The target is an HPt domain-containing protein from Alphaproteobacteria.

Target sequence: MKVRLSLNQRYGVYLENDPMPHHPSPIDHTHLDNFTGGDKALQDEVIDIFIKNAPNYFAALETSSPQDWRTALHRLKGAARSIGAKPLALLAQTAEKAEPKDYEAHRCALRQEIARLKSTIAR

Starting minibinder: NKKEKKLKLLFKLLIIITTKAYTIIVNSKDNGSDDDDDMLYEIAELLIMVLNEIMKFIEEQQQ

Co-folded model of the target and the binder:
């Protein structure tokens, strides 16, 4: 089997003949299972807590200060990792090193991923 | 009732978070790796989020 590190893995686009989607689930449920001991009600609560607190992390990204930007993304990365939101955490890690000219592009990518996370949970 | 169940879940999460942090701190005294520091700051962010929710819950009970 050839490794398919294509647009699918980068942007979350599913290929029609792909036997398994390469874009990971917004949340790694194995992480949450290990953290909560398999308690579904606790998993749901952890995810809900993150969603309710996400606006605070995203509001901090509305800055032009490189120091404030790095701090905000470091914190967002930590919060995302704590609940197993690995795609969001990777986006935050990449954005943390960005130069100011690229901040808006990174804000857009982060907003798209949090929206994807929210829509998956709402199902 | 729903309020009691929600509060129980929040405090159960606090116990889990605190226990995990304690384990990392005790183990890091022996090896103090960068991975342990990353785990602690992740736990700290989660703890902050849970505490914010508890405070919101308390404020809602006070009207």
């Amino acid at each position: 089997m050839k490794v398919r590190l294509s647009l699918n893995q980068r942007y979350g686009v599913y290929l029609e003949n792909d036997p398994m989607p390469h874009h990971p689930s917004p949340i790694d449920h194995t992480h949450l299972d290990n953290f909560t001991g398999g308690d579904k009600a606790l998993q749901d609560e952890v995810i809900d807590i993150f969603i309710k607190n996400a606006p605070n992390y995203f509001a901090a990204l509305e800055t032009s200060s490189p120091q404030d930007w790095r701090t905000a993304l470091h914190r967002l990365k930590g919060a995302a990792r704590s609940i197993g939101a690995k795609p969001l955490a990777l986006l935050a890690q990449t954005a943390e090193k960005a130069e100011p000219k690229d901040y808006e592009a990174h804000r857009c990518a982060l907003r798209q991923e949090i929206a994807r996370l929210k829509s998956t949970i709402a199902r | 009732n729903k309020k009691e169940k929600k509060l129980k879940l929040l405090f159960k999460l606090l116990i889990i978070i605190t226990t995990k942090a304690y384990t990392i701190i005790v183990n890091s005294k022996d090896n103090g790796s960068d991975d342990d520091d990353d785990m602690l700051y992740e736990i700290a962010e989660l703890l902050i989020m849970v505490l914010n929710e508890i405070m919101k819950f308390i404020e809602e009970q006070q009207q």

Nothing here is measured in a lab: the structures are computed, and every effect is judged from a prediction of the interface.

## Step 1: positions 42 and 46

We begin with p.Glu42Lys/p.Leu46Ala, on the binder's second helix. Glu42 rests against the target's Arg81 and Ser82, and Leu46 against its Phe35 and Ser82.

Predicted binding is far weaker, so the starting design remains our reference. The variant has no reliable pose to inspect. Lysine may be repelled by Arg81, and alanine may leave a gap beside Phe35, but we cannot separate the two.

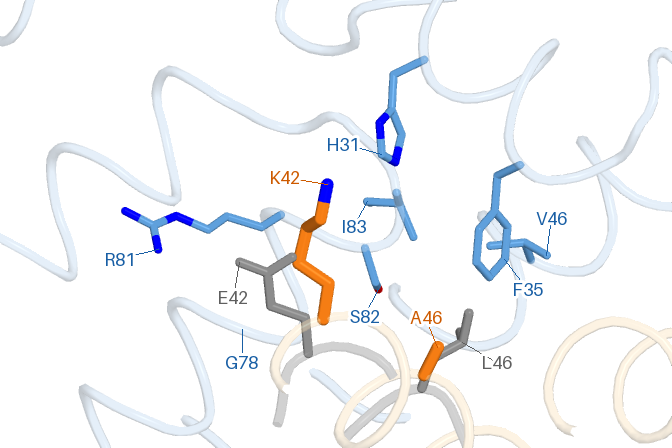
The p.Glu42Lys/p.Leu46Ala sites near target Phe35, Arg81 and Ser82, with old side chains gray, new ones orange and target residues blue. In every panel, a dashed line is a polar contact in that particular model; a bond that most other predictions lack is treated as absent in the text.

## Step 2: position 39

Next comes p.Met39Arg, at a second-helix methionine with no consistent target contact.

Predicted binding is essentially unchanged, and we leave the mutation behind. Arginine finds no partner either, which probably explains why the added charge matters so little.

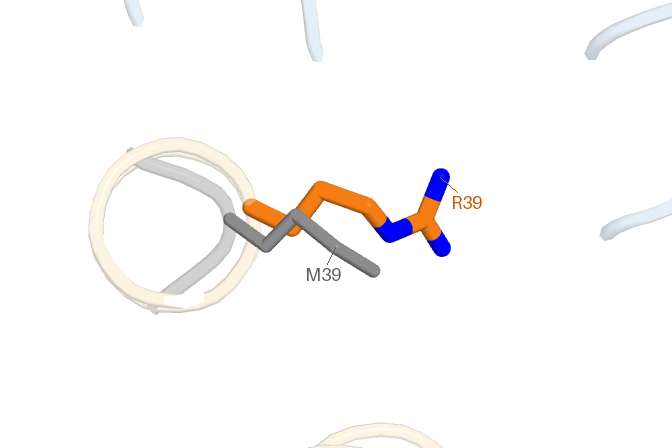
The p.Met39Arg site, with no target residue near enough to draw.

## Step 3: positions 42, 52 and 53

Now take p.Glu42Asp/p.Asn52Phe/p.Glu53Arg. Binder Glu42 touches target Arg81 and Ser82. Binder Asn52 and Glu53 both hydrogen-bond to target Asn53, and Glu53 also leans on the target's Ile49 and Lys52.

The reference stays, as predicted binding hardly moves. Asp42 gains a salt bridge to Arg81, but the hydrogen bonds to Asn53 disappear and Arg53 puts a positive charge near Lys52. Gains and losses may be cancelling.

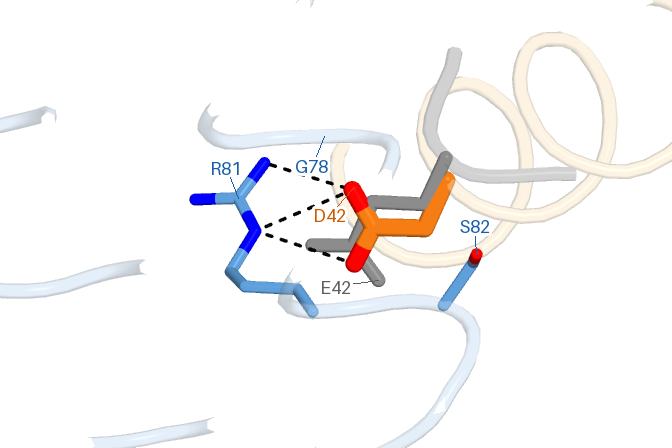
The p.Glu42Asp mutation beside target Gly78, Arg81 and Ser82.

## Step 4: positions 10 and 45

With p.Leu10Arg/p.Glu45Ser, we change both helices. Leu10, on the first, touches the target's Glu45. The binder's own Glu45 hydrogen-bonds to target Tyr57, forms a salt bridge with Arg75 and lies against Gly78 and Ala79.

Predicted binding comes out about the same, and neither mutation is kept. Ser45 retains only Ala79, while Arg10 pairs with target Glu45, though close to the like-charged Lys52. Perhaps one salt bridge replaces the other, or perhaps the original polar contacts contribute little.

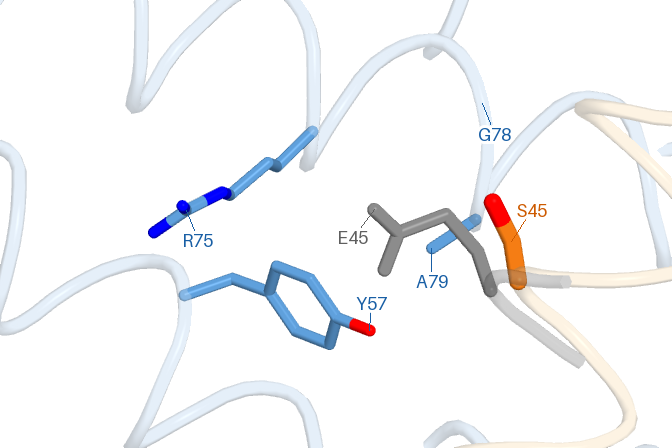
The p.Glu45Ser mutation near target Tyr57, Arg75, Gly78 and Ala79.

## Step 5: positions 6 and 52

Consider p.Lys6His/p.Asn52Asp. Lys6, early in the binder's first helix, makes a salt bridge with target Glu45 and sits near target Lys52. Binder Asn52 hydrogen-bonds to target Asn53.

Here predicted binding is weaker, and we discard the pair. Histidine, usually uncharged, offers Glu45 only a hydrogen bond, and Asp52 just grazes Asn53. Since step 3 tolerates losing that Asn53 bond, I suspect the missing salt bridge, though neither mutation is tested alone.

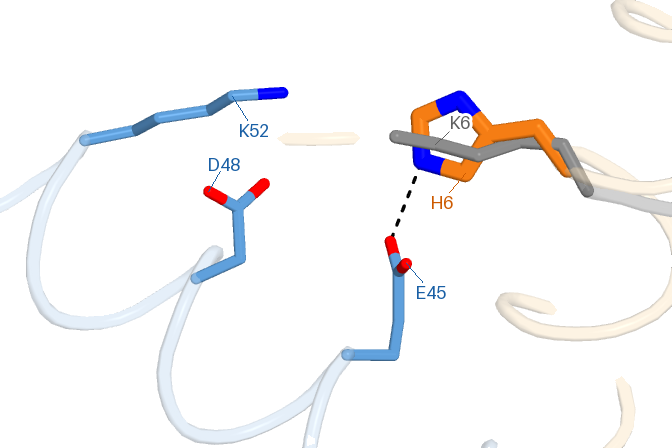
The p.Lys6His mutation with target Glu45, Asp48 and Lys52.

## Step 6: position 38

The mutation p.Asp38Glu lengthens an acid on the binder's second helix that has no regular contact with the target.

There is no real shift in predicted binding, so Asp38 stays. Glutamate does reach target Arg81 and form a salt bridge. At the edge of an interface, competition from water may leave such a pair worth little.

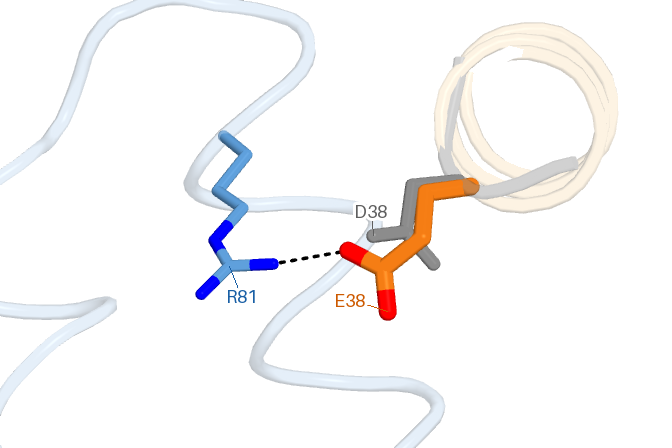
The p.Asp38Glu mutation and target Arg81.

## Step 7: positions 41 and 42

We turn to p.Tyr41Phe/p.Glu42Asp. Binder Tyr41 lies against target His74 and Gly78 and hydrogen-bonds to their backbone. Its neighbour Glu42 touches target Arg81 and Ser82.

Predicted binding is stronger, and this design becomes the reference. Phe41 gives up the hydrogen bonds but now packs against Arg75 as well. Asp42 adds contact with Gly78 and a salt bridge to Arg81. Glycine leaves the target helix exposed, so a plain ring and a shorter acid may fit more closely there. For now, they share the credit.

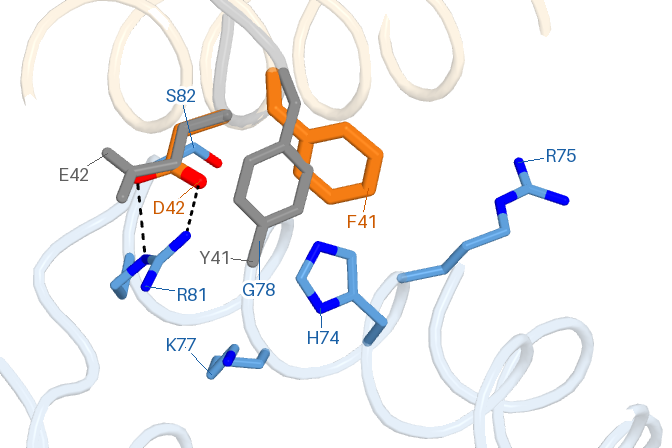
The p.Tyr41Phe/p.Glu42Asp pair alongside target His74, Arg75, Gly78, Arg81 and Ser82.

## Step 8: positions 10 and 13

On the binder's first helix, we try p.Leu10Met/p.Leu13Lys. In the starting model, Leu10 touches target Glu45, and Leu13 nestles among the target's Leu42, Glu45 and Val46.

The pair makes predicted binding much weaker and is dropped. No dependable pose emerges. Position 10 has already tolerated arginine, so the likelier cause is Lys13, whose charge would be costly to bury against leucine and valine.

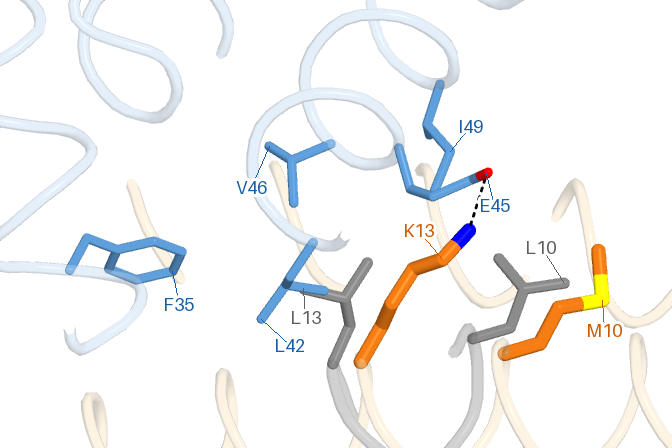
The p.Leu10Met/p.Leu13Lys sites near target Leu42, Glu45, Val46 and Ile49.

## Step 9: positions 9, 19 and 31

This step is p.Leu9Arg/p.Thr19Ile/p.Asn31Gly. Binder Leu9 rests on target Ala41 and Leu42. Thr19, farther along the first helix, and Asn31, in the loop, make no lasting target contact.

We get stronger predicted binding and carry all three forward. Arg9 preserves the packing, presumably through its long hydrocarbon stem, and adds a salt bridge to target Glu45. Elsewhere, binder Ile17 loses target Phe35 and binder Leu46 loses target Ser82. Arginine is the natural explanation, but Ile19 and Gly31, still out of contact, could help by shaping the binder.

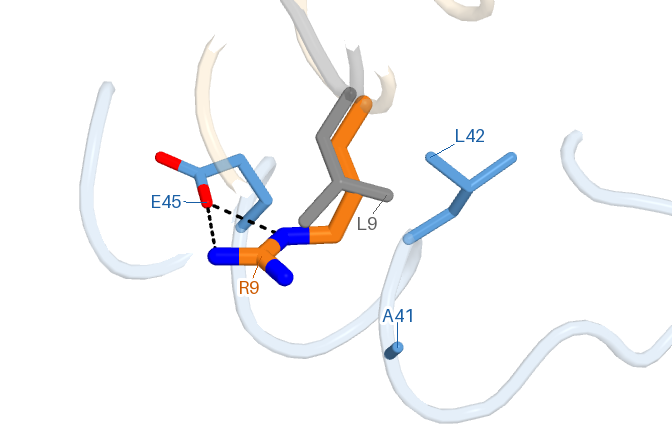
The p.Leu9Arg mutation with target Ala41, Leu42 and Glu45.

## Step 10: positions 16 and 45

What about p.Ile16Tyr/p.Glu45Asp? Binder Ile16 packs against target Phe35, while binder Glu45 engages the target's Tyr57, Arg75, Gly78 and Ala79.

Predicted binding turns sharply weaker, and the reference stands. Tyr16 leaves Phe35 for the target's Thr36 and Leu42. Asp45 keeps its bonds to Tyr57 and Arg75 but loses its packing. Binder Phe41 and Met49 also slip off target Gly78 and Ala79, respectively. Given that serine is tolerated at 45 in step 4, the bulky tyrosine may be pushing the helices out of place.

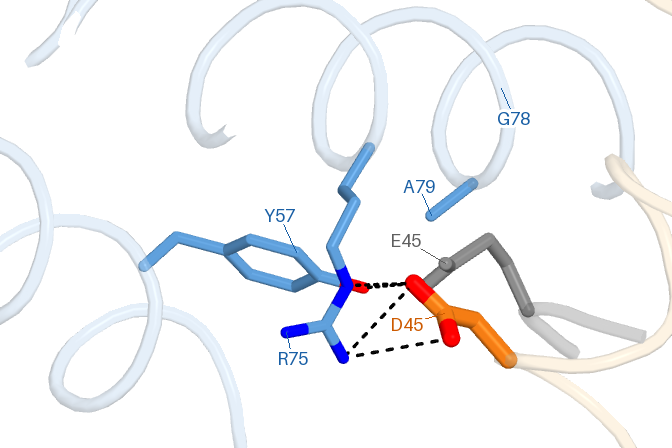
The p.Glu45Asp mutation among target Tyr57, Arg75, Gly78 and Ala79.

## Step 11: position 41

With p.Phe41Tyr alone, we restore a hydroxyl to the binder ring that lies on target His74, Arg75 and Gly78.

The result is weaker predicted binding, so we keep Phe41. Tyrosine touches the same residues, without the backbone hydrogen bonds it has in the starting design. Its hydroxyl may be partly shielded from water with nothing in return. This isolates a preference for phenylalanine in the current reference.

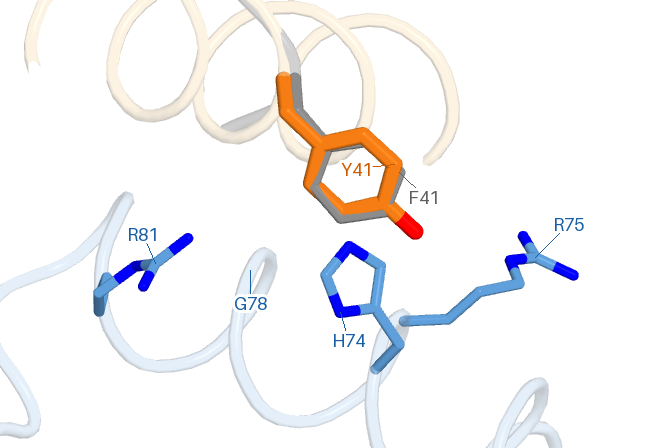
The p.Phe41Tyr mutation against target His74, Arg75, Gly78 and Arg81.

## Step 12: positions 35, 42 and 49

Now for p.Asp35Leu/p.Asp42Gln/p.Met49Tyr, all on the binder's second helix. Asp35 has no stable target contact, and Asp42 pairs with target Arg81. Met49 fits among the target's Phe50, Asn53, Tyr57 and Ala79.

Predicted binding is far weaker, and none of these goes forward. The model cannot place the binder with confidence. A rigid tyrosine may not fit where flexible methionine does, and glutamine cannot make the salt bridge, but the causes remain entangled.

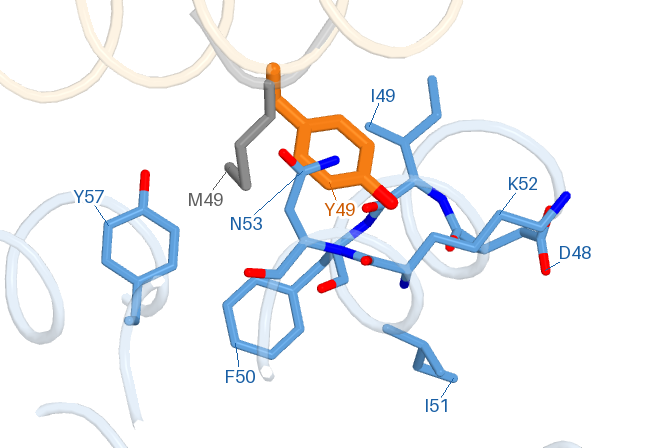
The p.Met49Tyr mutation, overlaid on the earlier design's pose, near target Phe50, Asn53 and Tyr57.

## Step 13: position 43

The mutation p.Ile43Leu rearranges the branching of a second-helix side chain that makes no consistent contact with the target.

Predicted binding grows stronger, giving us a new reference. Leu43 only brushes target Phe35. Farther away, binder Glu53 trades a salt bridge with target Lys52 for packing against it and a hydrogen bond to target Asn53. These contacts do not clearly explain the gain; leucine's greater preference for helices may contribute.

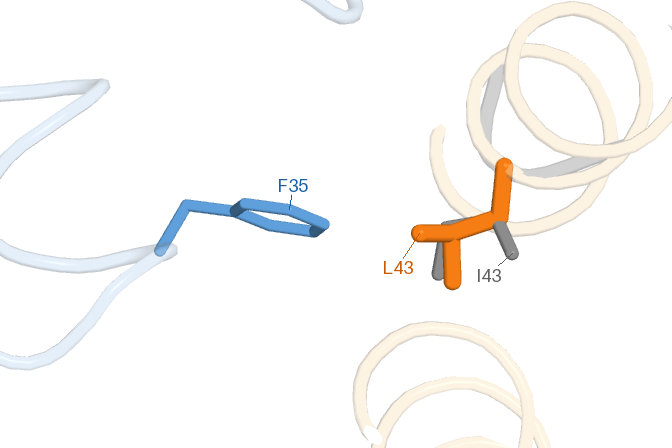
The p.Ile43Leu mutation near target Phe35.

## Step 14: position 12

Back on the first helix is p.Lys12Arg. Binder Lys12 forms a salt bridge with Asp39, in a target loop, and lies against target Leu42.

Predicted binding holds level, and lysine stays. Arginine makes the same contacts, suggesting that either long, positive side chain serves.

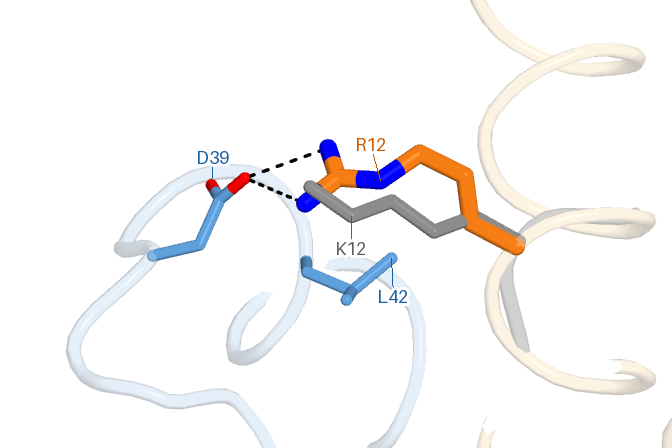
The p.Lys12Arg mutation with target Asp39 and Leu42.

## Step 15: positions 12 and 50

Here we combine p.Lys12Arg/p.Val50Thr. Binder Lys12 contacts target Asp39 and Leu42, while Val50, on the second helix, skims target Ile49.

Little changes in predicted binding, and the reference is retained. Arg12 again mimics lysine, Thr50 settles against Ile49, and binder Leu10 picks up target Glu45. Since arginine alone is neutral, threonine appears neutral too, perhaps because it is so close to valine in shape.

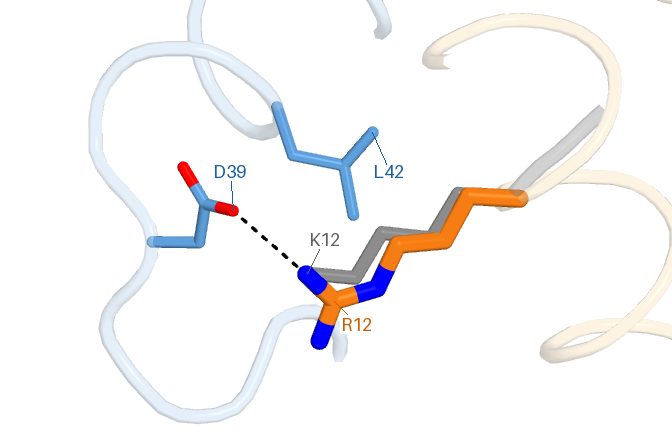
The p.Lys12Arg mutation of this pair, beside target Asp39 and Leu42.

## Step 16: position 38

We revisit p.Asp38Glu in the current reference, where binder Asp38 makes glancing contact with target Arg81.

Predicted binding is much as before, so the mutation is not adopted. Glu38 also just grazes Arg81, with no salt bridge this time. In both backgrounds, the acid's length seems unimportant.

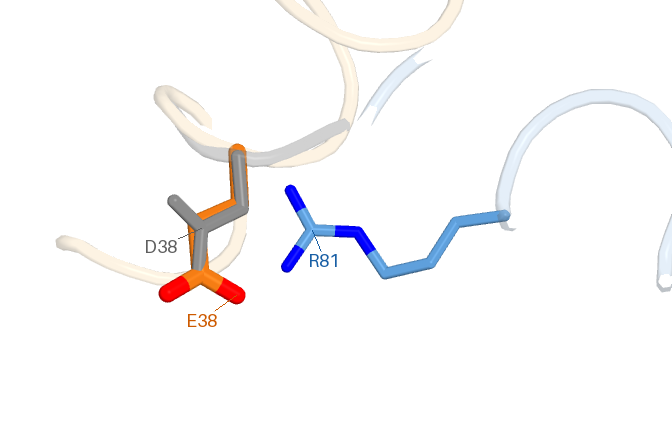
The p.Asp38Glu mutation near target Arg81.

## Step 17: positions 9 and 20

Take p.Arg9Met/p.Lys20Met, on the binder's first helix. Arg9 lies along target Ala41, Leu42 and Glu45, forming a salt bridge with the glutamate. Lys20 rests on target Phe35.

Weaker predicted binding leaves the reference in place. Both methionines preserve the packing, but the salt bridge is gone. Together with step 9, this points to a useful positive charge at position 9, although Met20 could share the blame.

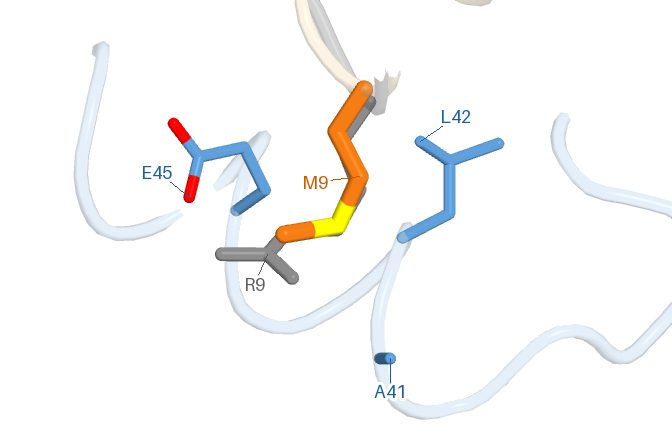
The p.Arg9Met mutation beside target Ala41, Leu42 and Glu45.

## What the predictions favor

The best design is the reference from step 13, carrying p.Leu9Arg/p.Thr19Ile/p.Asn31Gly/p.Tyr41Phe/p.Glu42Asp/p.Ile43Leu. Its interface is modelled with confidence, and its predicted binding is far stronger than the starting design's.

Final minibinder: NKKEKKLKRLFKLLIIITIKAYTIIVNSKDGGSDDDDDMLFDLAELLIMVLNEIMKFIEEQQQ

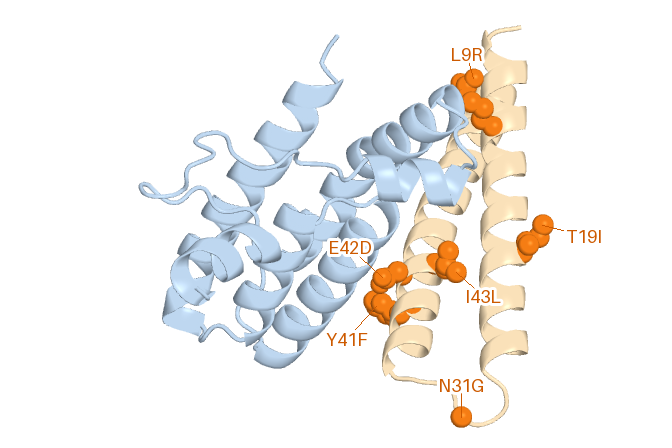
The final complex, with the target pale blue, the binder pale orange and side chains that differ from the start as orange spheres.

The predictions favor a nonpolar centre: binder Leu13 on target Leu42 and Val46, binder Ile16, Ile17 and Leu46 on target Phe35, and binder Met49 among target Phe50, Tyr57 and Ala79. Over the target's His74, Arg75 and Gly78, they prefer phenylalanine to tyrosine at binder position 41. They also favor leucine at 43, for less obvious reasons.

Around that centre, they favor complementary charges. Binder Lys6 and Arg9 face target Glu45, lysine or arginine at 12 faces target Asp39, and binder Asp42 faces target Arg81. Binder Glu45 pairs with target Arg75, though it may be replaceable, and the changes tried at binder positions 38, 39 and 50 make little difference.

The things to avoid are inferred mostly from combined mutations: a charge at binder position 13, a bulky ring at 16 or 49, a small residue at 46, and loss of the matching charge at 6, 9 or 42.